Mutations in a minibinder against an archaeal metallopeptidase family protein

The target is a metallopeptidase family protein from Archaea, possibly a single domain of it.

Target sequence: MDKEEMLLIINDTILNFKKDIDKPFVMFLHKERFSHYLDMMELKKHLEKTPCFVAEMKGGNIFYYCEEIINNLTKNFSSTEKELFIQGITLHELFHIKNKMHVFTGEEAIFSEKLVEKELKAFYPRQYAILDLVTLAK

Starting binder sequence: MTEEEREIWQEFQSLAMEAIDILQDSDEDPEEAFQKVEERKEEAYAAKDVDDLERAAEAMRELLEEIEEEYGQ

Folding the sequences together gives this model.
Amino acid sequence: MDKEEMLLIINDTILNFKKDIDKPFVMFLHKERFSHYLDMMELKKHLEKTPCFVAEMKGGNIFYYCEEIINNLTKNFSSTEKELFIQGITLHELFHIKNKMHVFTGEEAIFSEKLVEKELKAFYPRQYAILDLVTLAK
Amino acid sequence: MTEEEREIWQEFQSLAMEAIDILQDSDEDPEEAFQKVEERKEEAYAAKDVDDLERAAEAMRELLEEIEEEYGQ
Repeated sequence: MDKEEMLLIINDTILNFKKDIDKPFVMFLHKERFSHYLDMMELKKHLEKTPCFVAEMKGGNIFYYCEEIINNLTKNFSSTEKELFIQGITLHELFHIKNKMHVFTGEEAIFSEKLVEKELKAFYPRQYAILDLVTLAK
Repeated sequence: MTEEEREIWQEFQSLAMEAIDILQDSDEDPEEAFQKVEERKEEAYAAKDVDDLERAAEAMRELLEEIEEEYGQ
């Protein structure tokens, strides 16, 4: 699955999400540039191994994806499993936007992640199962 | 956004990502060009209507052409 195919999956996932996402911008980055944005936001310690994160910009949301992390996590996946994974990491961020909880540390972050996990499991069980598989393989 | 605004937004995003791809692969120091891309993104986010978005997309297209010439796709 190449970058253009991943971008189509991401854009389709955002478009079909139950909450309309205003002005979504998808950045699909090499590791160095991904780390640069994490440094600028002072998030590197928390997110440097995460395949995707979202940040709010005035007027919209920017979705940051790291190519190397995604490729490493999905290197043994089928095309279907890769599609479900890309959908899953995107949905994970979309639920954070819906819940208005962009919190990366503390008990609020734990609550936020548990809520998103519950929503993913309930509404997107196939994508949740793939994400859970990656977590367990670590 | 309206359907028309969404189509222009998607064009803007495609142009910007093409520029970002060129800059990420560059052997030279592309930081000034990255900053210009960020400025075009800020213009697009600040857009209030279709005309603003069209201007942002055209500005991004012009920047992409400059980046293609300088960094040599």

All structures and all effects of mutations described here are computational predictions, not measurements.

Round 1 combines W9A in the binder's first helix with Y45E in its second. W9 packs against target K23, P24 and F25, while Y45 lies against target K23, M57, G59, G60 and I62; both hydrogen-bond to the target backbone. The mutant is predicted to rank far below the parent sequence as a binder. No reliable pose emerges, plausibly because two large aromatic surfaces disappear at once.

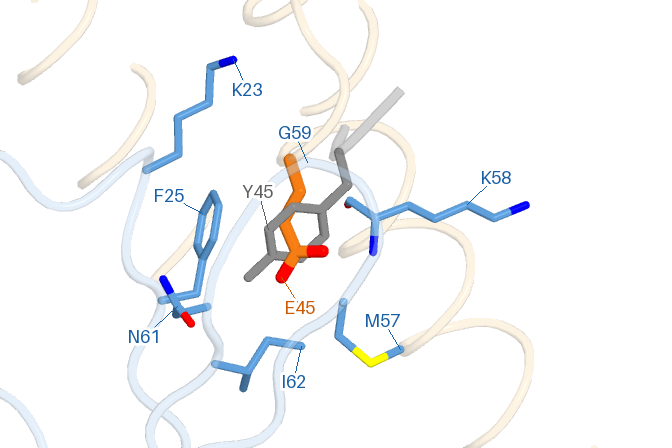
Y45E near target K23, M57 and I62, with the old side chain gray, the new one orange and target residues blue. The close-ups each come from a single predicted structure, whose polar contacts are dashed; only those that persist from model to model count as bonds in the text.

Round 2 makes W9F and Y45L at the same positions and adds Q24E. Q24, in the first helix, rests against target L29, H30 and R33 and hydrogen-bonds to the H30 backbone. Predicted binding is impaired. F9 keeps the packing without the hydrogen bond, E24 loses target R33, and L45 no longer reaches target G59, G60 or N61. Any of these losses could contribute.

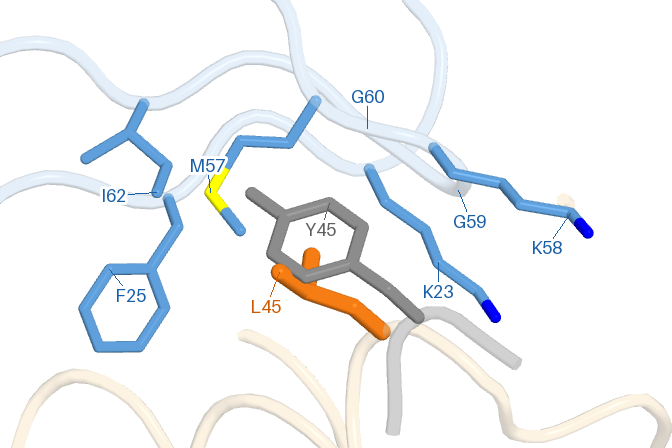
Y45L near target K23, M57, G59 and I62.

Round 3 introduces D21Y, Q24I and E31N. Flanking Q24, binder D21 and E31 form salt bridges with target K3 and R33, respectively. Modelled binding goes down sharply. The complex has no dependable pose, perhaps because the acidic partners of both basic residues are removed along with the glutamine.

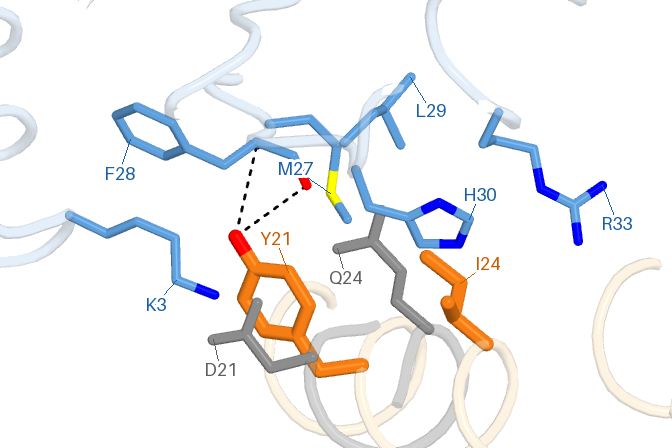
Q24I and D21Y near target K3, L29, H30 and R33.

Round 4 tests R6K, Q24R and E42V. In the first helix, R6 touches target L15 and pairs with target D20, while Q24 meets target H30. E42, in the second, only grazes target M57. The predicted association is strongly disfavored relative to the parent sequence. No pose is well defined. An arginine beside target R33 could be repelled, but its effect is not isolated.

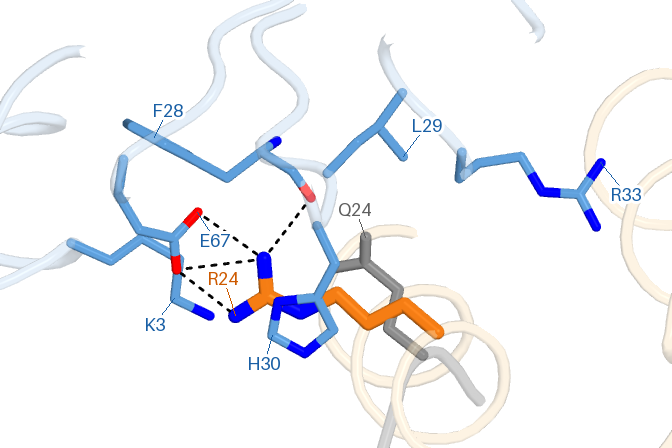
Q24R near target L29, H30 and R33.

Round 5 applies F12D and A16S to neighboring turns of the first helix, where both original residues pack on target F25. Predicted affinity goes down. S16 retains the contact, but D12 hardly reaches the ring. Charged or polar groups probably make poorer cover for this exposed phenylalanine.

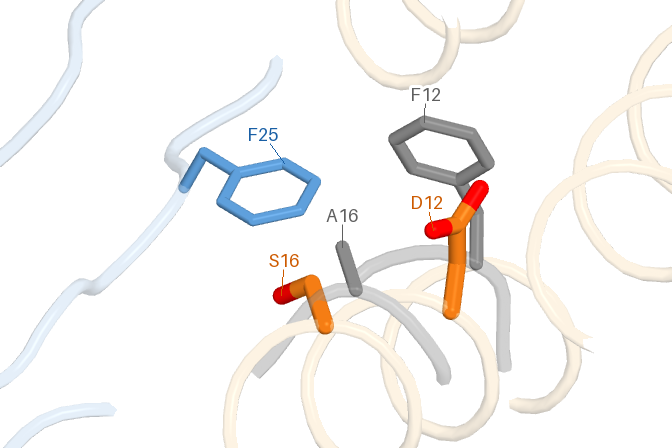
A16S and F12D beside target F25.

Round 6 pairs R6K with W9T, altering the binder residues that contact target L15 and D20 and the K23 to F25 stretch. The mutant likely ranks far below the parent sequence as a binder, and its placement is uncertain. Threonine is much smaller than tryptophan and less suited to a helix, although the lysine may share responsibility.

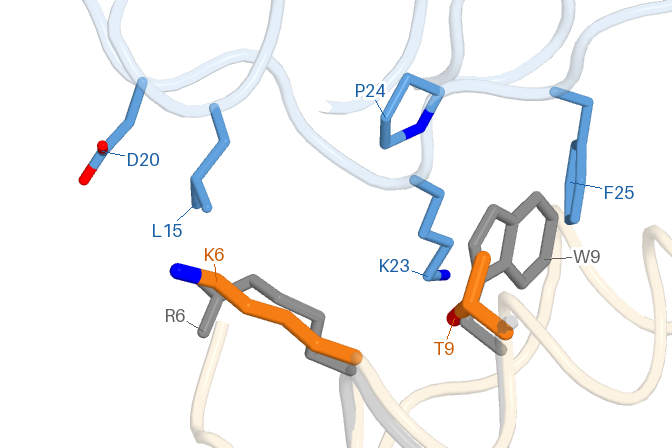
W9T and R6K near target L15, D20, K23, P24 and F25.

Round 7 combines F12L with A47Q. F12 packs on target F25, and A47, in a binder loop, hydrogen-bonds through its backbone to target K23. Computed binding is impaired. Both contacts survive, so the cause is unclear, though leucine may match the target ring less well than phenylalanine does.

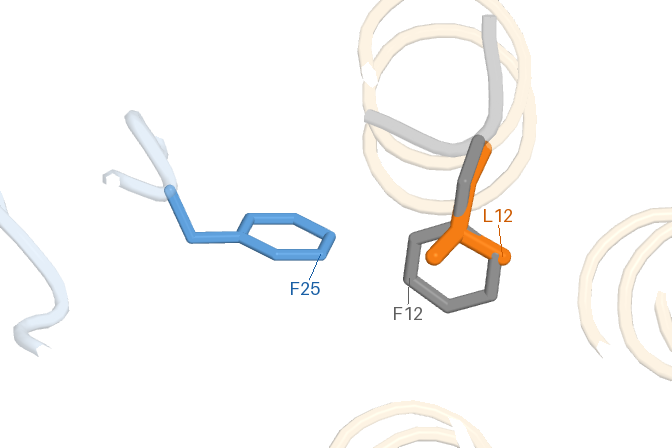
F12L beside target F25.

Round 8 makes D21S, Q24N and E38R. The original residues engage target K3, target H30 and, by a hydrogen bond from the second helix, target Y37. Predicted binding drops steeply, leaving no credible pose. The mutant sheds two acids and gains an arginine near basic target residues, which could matter, as could the shorter side chain at position 24.

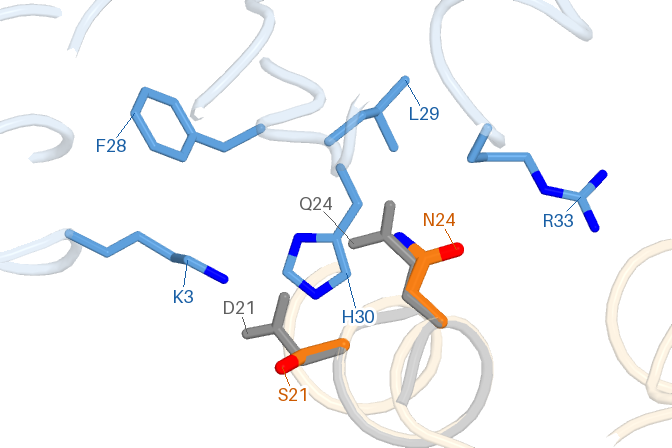
Q24N and D21S, overlaid on the parent pose, near target K3, H30 and R33.

Round 9 tests Q13S and Q24I. Q13, in the first helix, packs on target F25 and V26 and hydrogen-bonds to N11 and the V26 backbone; Q24 bonds to the target H30 backbone. The modelled association is heavily disfavored relative to the parent sequence. No convincing pose is found. Serine is probably too short to stand in for glutamine, and an isoleucine side chain cannot hydrogen-bond.

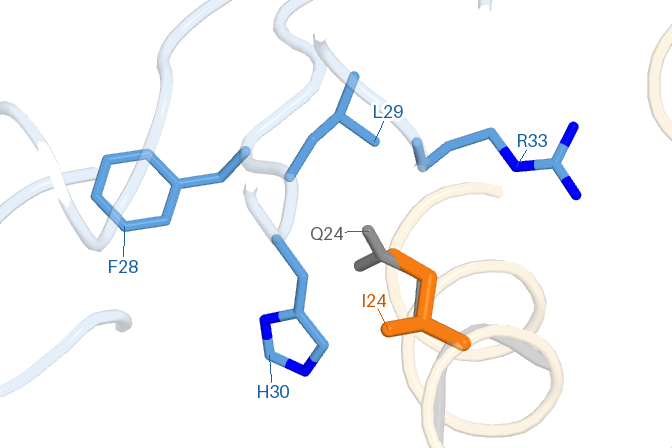
Q24I, overlaid on the parent pose, near target L29, H30 and R33.

Round 10 introduces F34M alone, in the second helix, where the phenylalanine lies against target R33. Affinity is predicted to fall. M34 still touches the arginine, suggesting that a flat aromatic ring suits the positively charged guanidinium group better than a flexible chain does.

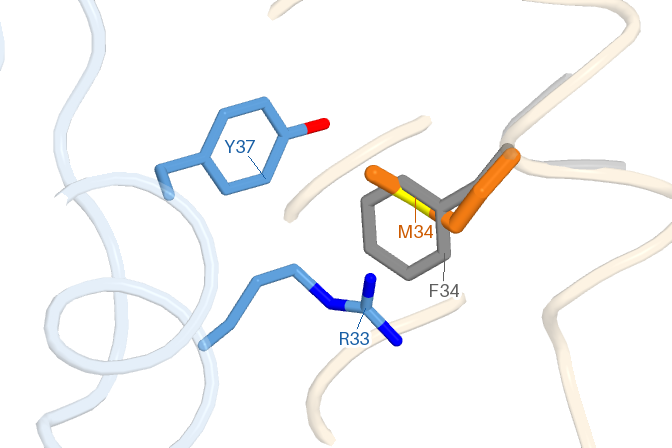
F34M near target R33 and Y37.

Round 11 makes only Q24N, shortening the residue that contacts target L29, H30 and R33 by one methylene group. The mutant is expected to rank far below the parent sequence, and it has no reliable pose. Since the amide is retained, reach probably matters, as may asparagine's weaker preference for helices. This mutation alone could account for the round 8 result.

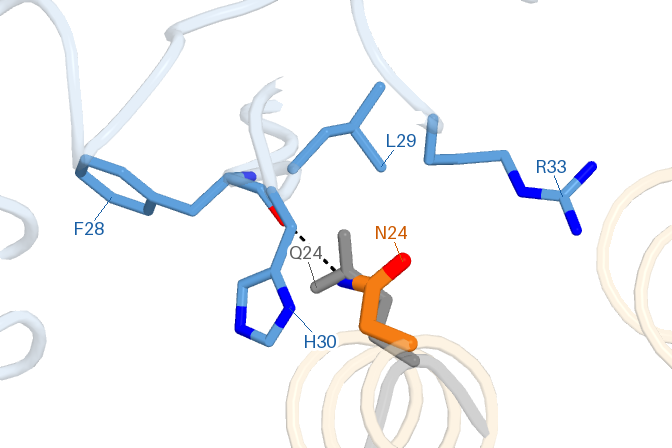
Q24N near target F28, L29, H30 and R33.

Round 12 tests M1H at the binder's N-terminus, where methionine packs on target K23. Predicted binding is impaired. H1 makes no consistent contact with the target, so the flexible, nonpolar methionine may be better able to lie along the lysine.

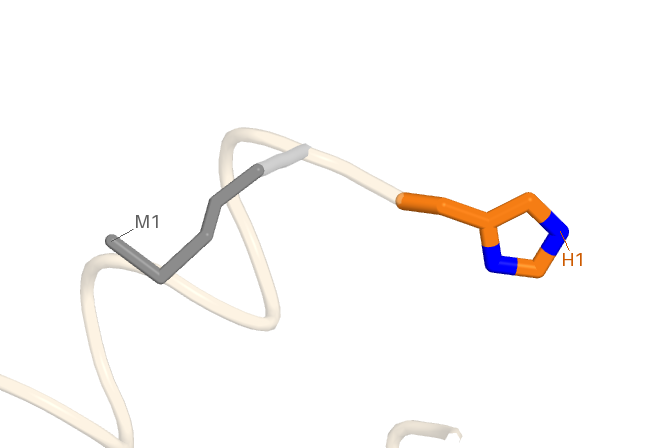
M1H, with the old binder overlaid on the new pose and no target residue close enough to draw.

Round 13 introduces M17Q in the first helix, where methionine packs on target M27 and F28. Modelled binding goes up, and the mutant becomes the parent sequence. Q17 keeps the F28 contact and adds a hydrogen bond to its backbone, probably satisfying an exposed polar group on the target strand. Binder I20 now covers target M27, and binder K41 bonds to target Y64. Binder Q13 loses its bond to target N11, which therefore appears dispensable.

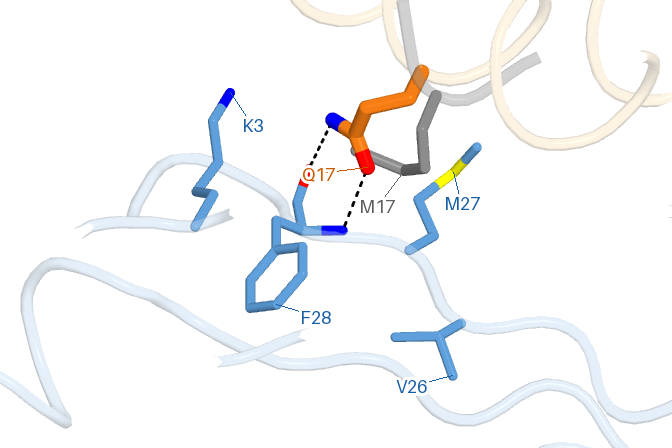
M17Q near target V26, M27 and F28.

Round 14 repeats F34M on the new parent sequence, again replacing the ring against target R33. The predicted association is disfavored relative to that parent. M34 keeps the contact, as before, which strengthens the inference that this site prefers an aromatic side chain.

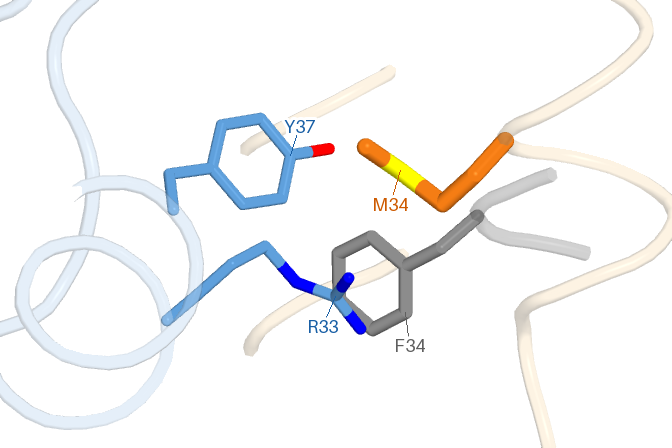
F34M near target R33 and Y37, in the Q17 background.

Round 15 combines F34Y, Y45Q and A47Y. F34 contacts target R33, Y45 fills the site around target M57 and I62, and the A47 backbone bonds to target K23. Computed affinity goes down. Y34 and Y47 preserve their contacts, whereas Q45 keeps only a bond to the target K23 backbone and packing on G59. That lost coverage is the likeliest cause, though it is not tested separately.

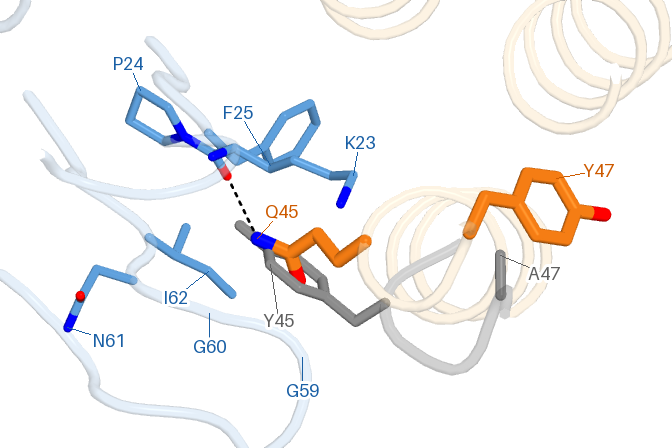
Y45Q and A47Y near target K23, F25, G59 and I62.

Round 16 makes I20L, E28L and K41L. I20 packs on target M27, E28 sits in a binder loop without steady target contact, and K41, in the second helix, touches target F25 and bonds to Y64. The mutant likely ranks above the parent sequence as a binder, and all three mutations are carried forward. L20 stays on M27, and L28 remains clear of the target. L41 gives up the hydrogen bond but packs on both F25 and I62. A nonpolar residue plausibly suits this hydrophobic patch, although the gain belongs to the set.

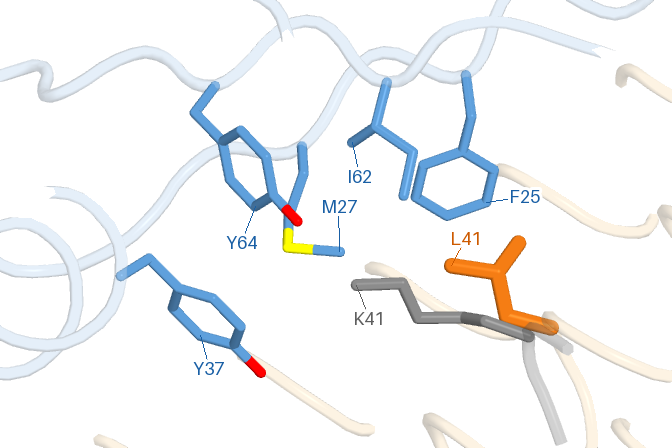
K41L near target F25, I62 and Y64.

Round 17 pairs W9F with L20A, reducing the side chains against target K23 to F25 and target M27. Predicted binding improves, and this mutant becomes the parent sequence. F9 and A20 keep their packing partners, and binder L41 and E42 now pack on target M57. Positions 9 and 45 lose hydrogen bonds to the target backbone. Smaller residues may let the helices settle more snugly, but neither mutation can be credited alone. W9F now looks a less likely cause of the round 2 decline.

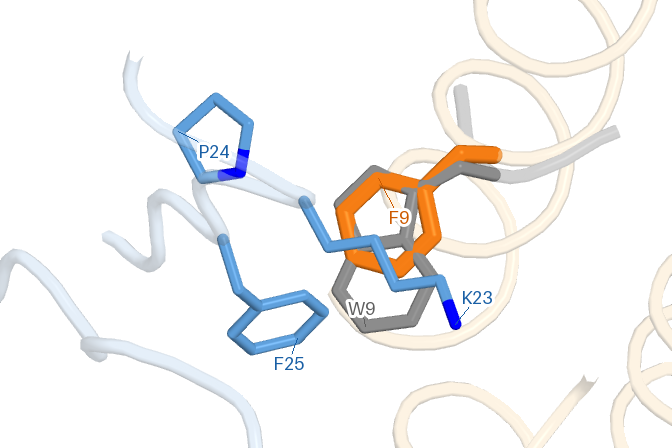
W9F near target K23, P24 and F25.

Round 18 tests R6F, F9M and Q24F, replacing the binder's contacts with target L15, K23 to F25, and L29, H30 and R33. Computed binding falls sharply. The pose shifts: F6 and M9 meet target N11, F24 loses target H30, and the salt bridge between binder E31 and target R33 breaks. The binder appears to slip when both ends of its first helix change.

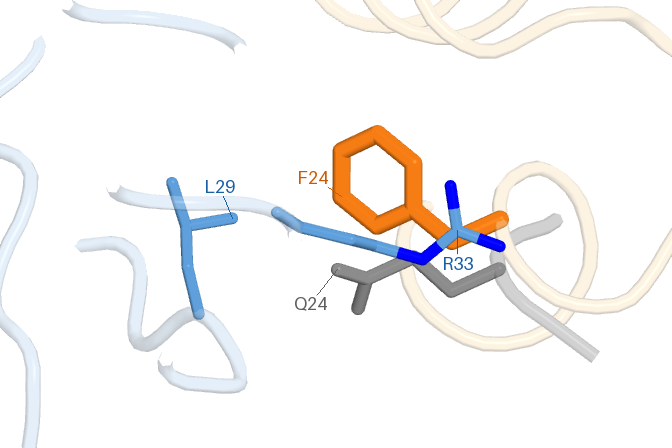
Q24F near target L29 and R33, with the old binder overlaid on the new pose.

Round 19 introduces F9I, Q13M and E42R. F9 covers target K23 to F25, Q13 bonds to the target V26 backbone, and E42 packs on target M57. The predicted association is strongly disfavored relative to the parent sequence. R42 keeps its contact, but I9 loses target P24 and M13 loses V26 entirely. Weaker attachment along the target strand is a plausible cause.

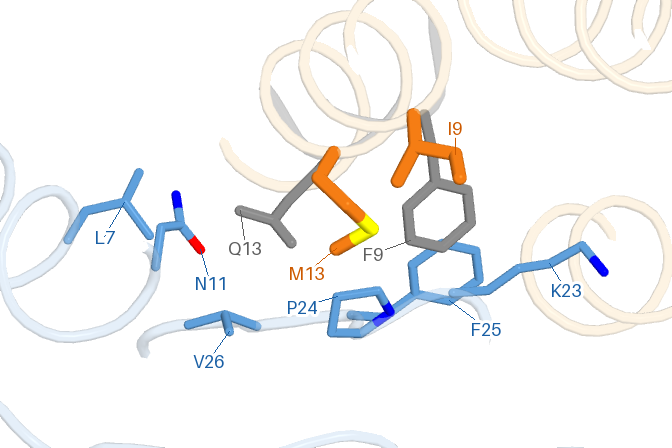
Q13M and F9I near target K23, P24, F25 and V26.

The best design is the round 17 sequence, which carries W9F, M17Q, I20A, E28L and K41L. It has a confidently modelled interface and is predicted to bind far better than the starting binder.

Final binder sequence: MTEEEREIFQEFQSLAQEAADILQDSDLDPEEAFQKVEERLEEAYAAKDVDDLERAAEAMRELLEEIEEEYGQ

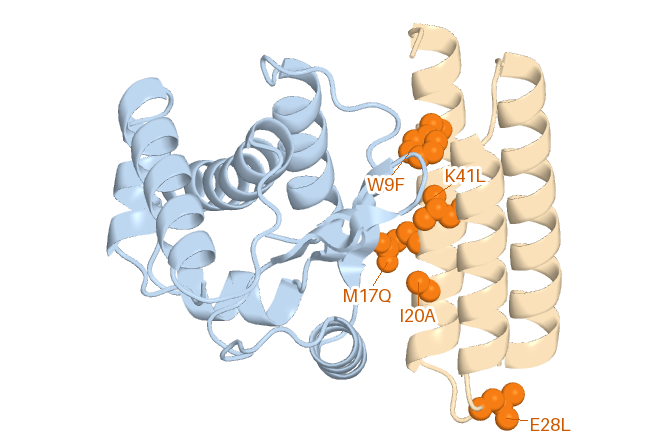
The final complex, with the target pale blue, the binder pale orange and side chains that differ from the start as orange spheres.

The predictions favor a binder that combines nonpolar packing around target F25 with hydrogen bonds to the target backbone at V26, F28 and H30. Glutamines at binder positions 13, 17 and 24 supply those bonds. Evidence from single mutations supports Q17 and Q24, and every variant that replaces Q24 fares worse. The preferred packing comes from aromatic residues at binder positions 9, 12 and 45, with leucine at 41 and alanine at 16 and 20, although these were only varied in combination. Phenylalanine at 34 is favored against target R33, and methionine at 1 against target K23. Binder D21 and E31 complement target K3 and R33, but their individual importance is untested.

The predictions argue against shortening Q24, removing the rings at binder positions 9, 12, 34 and 45, and placing polar or charged side chains against the target's hydrophobic patch at F25, M57 and I62.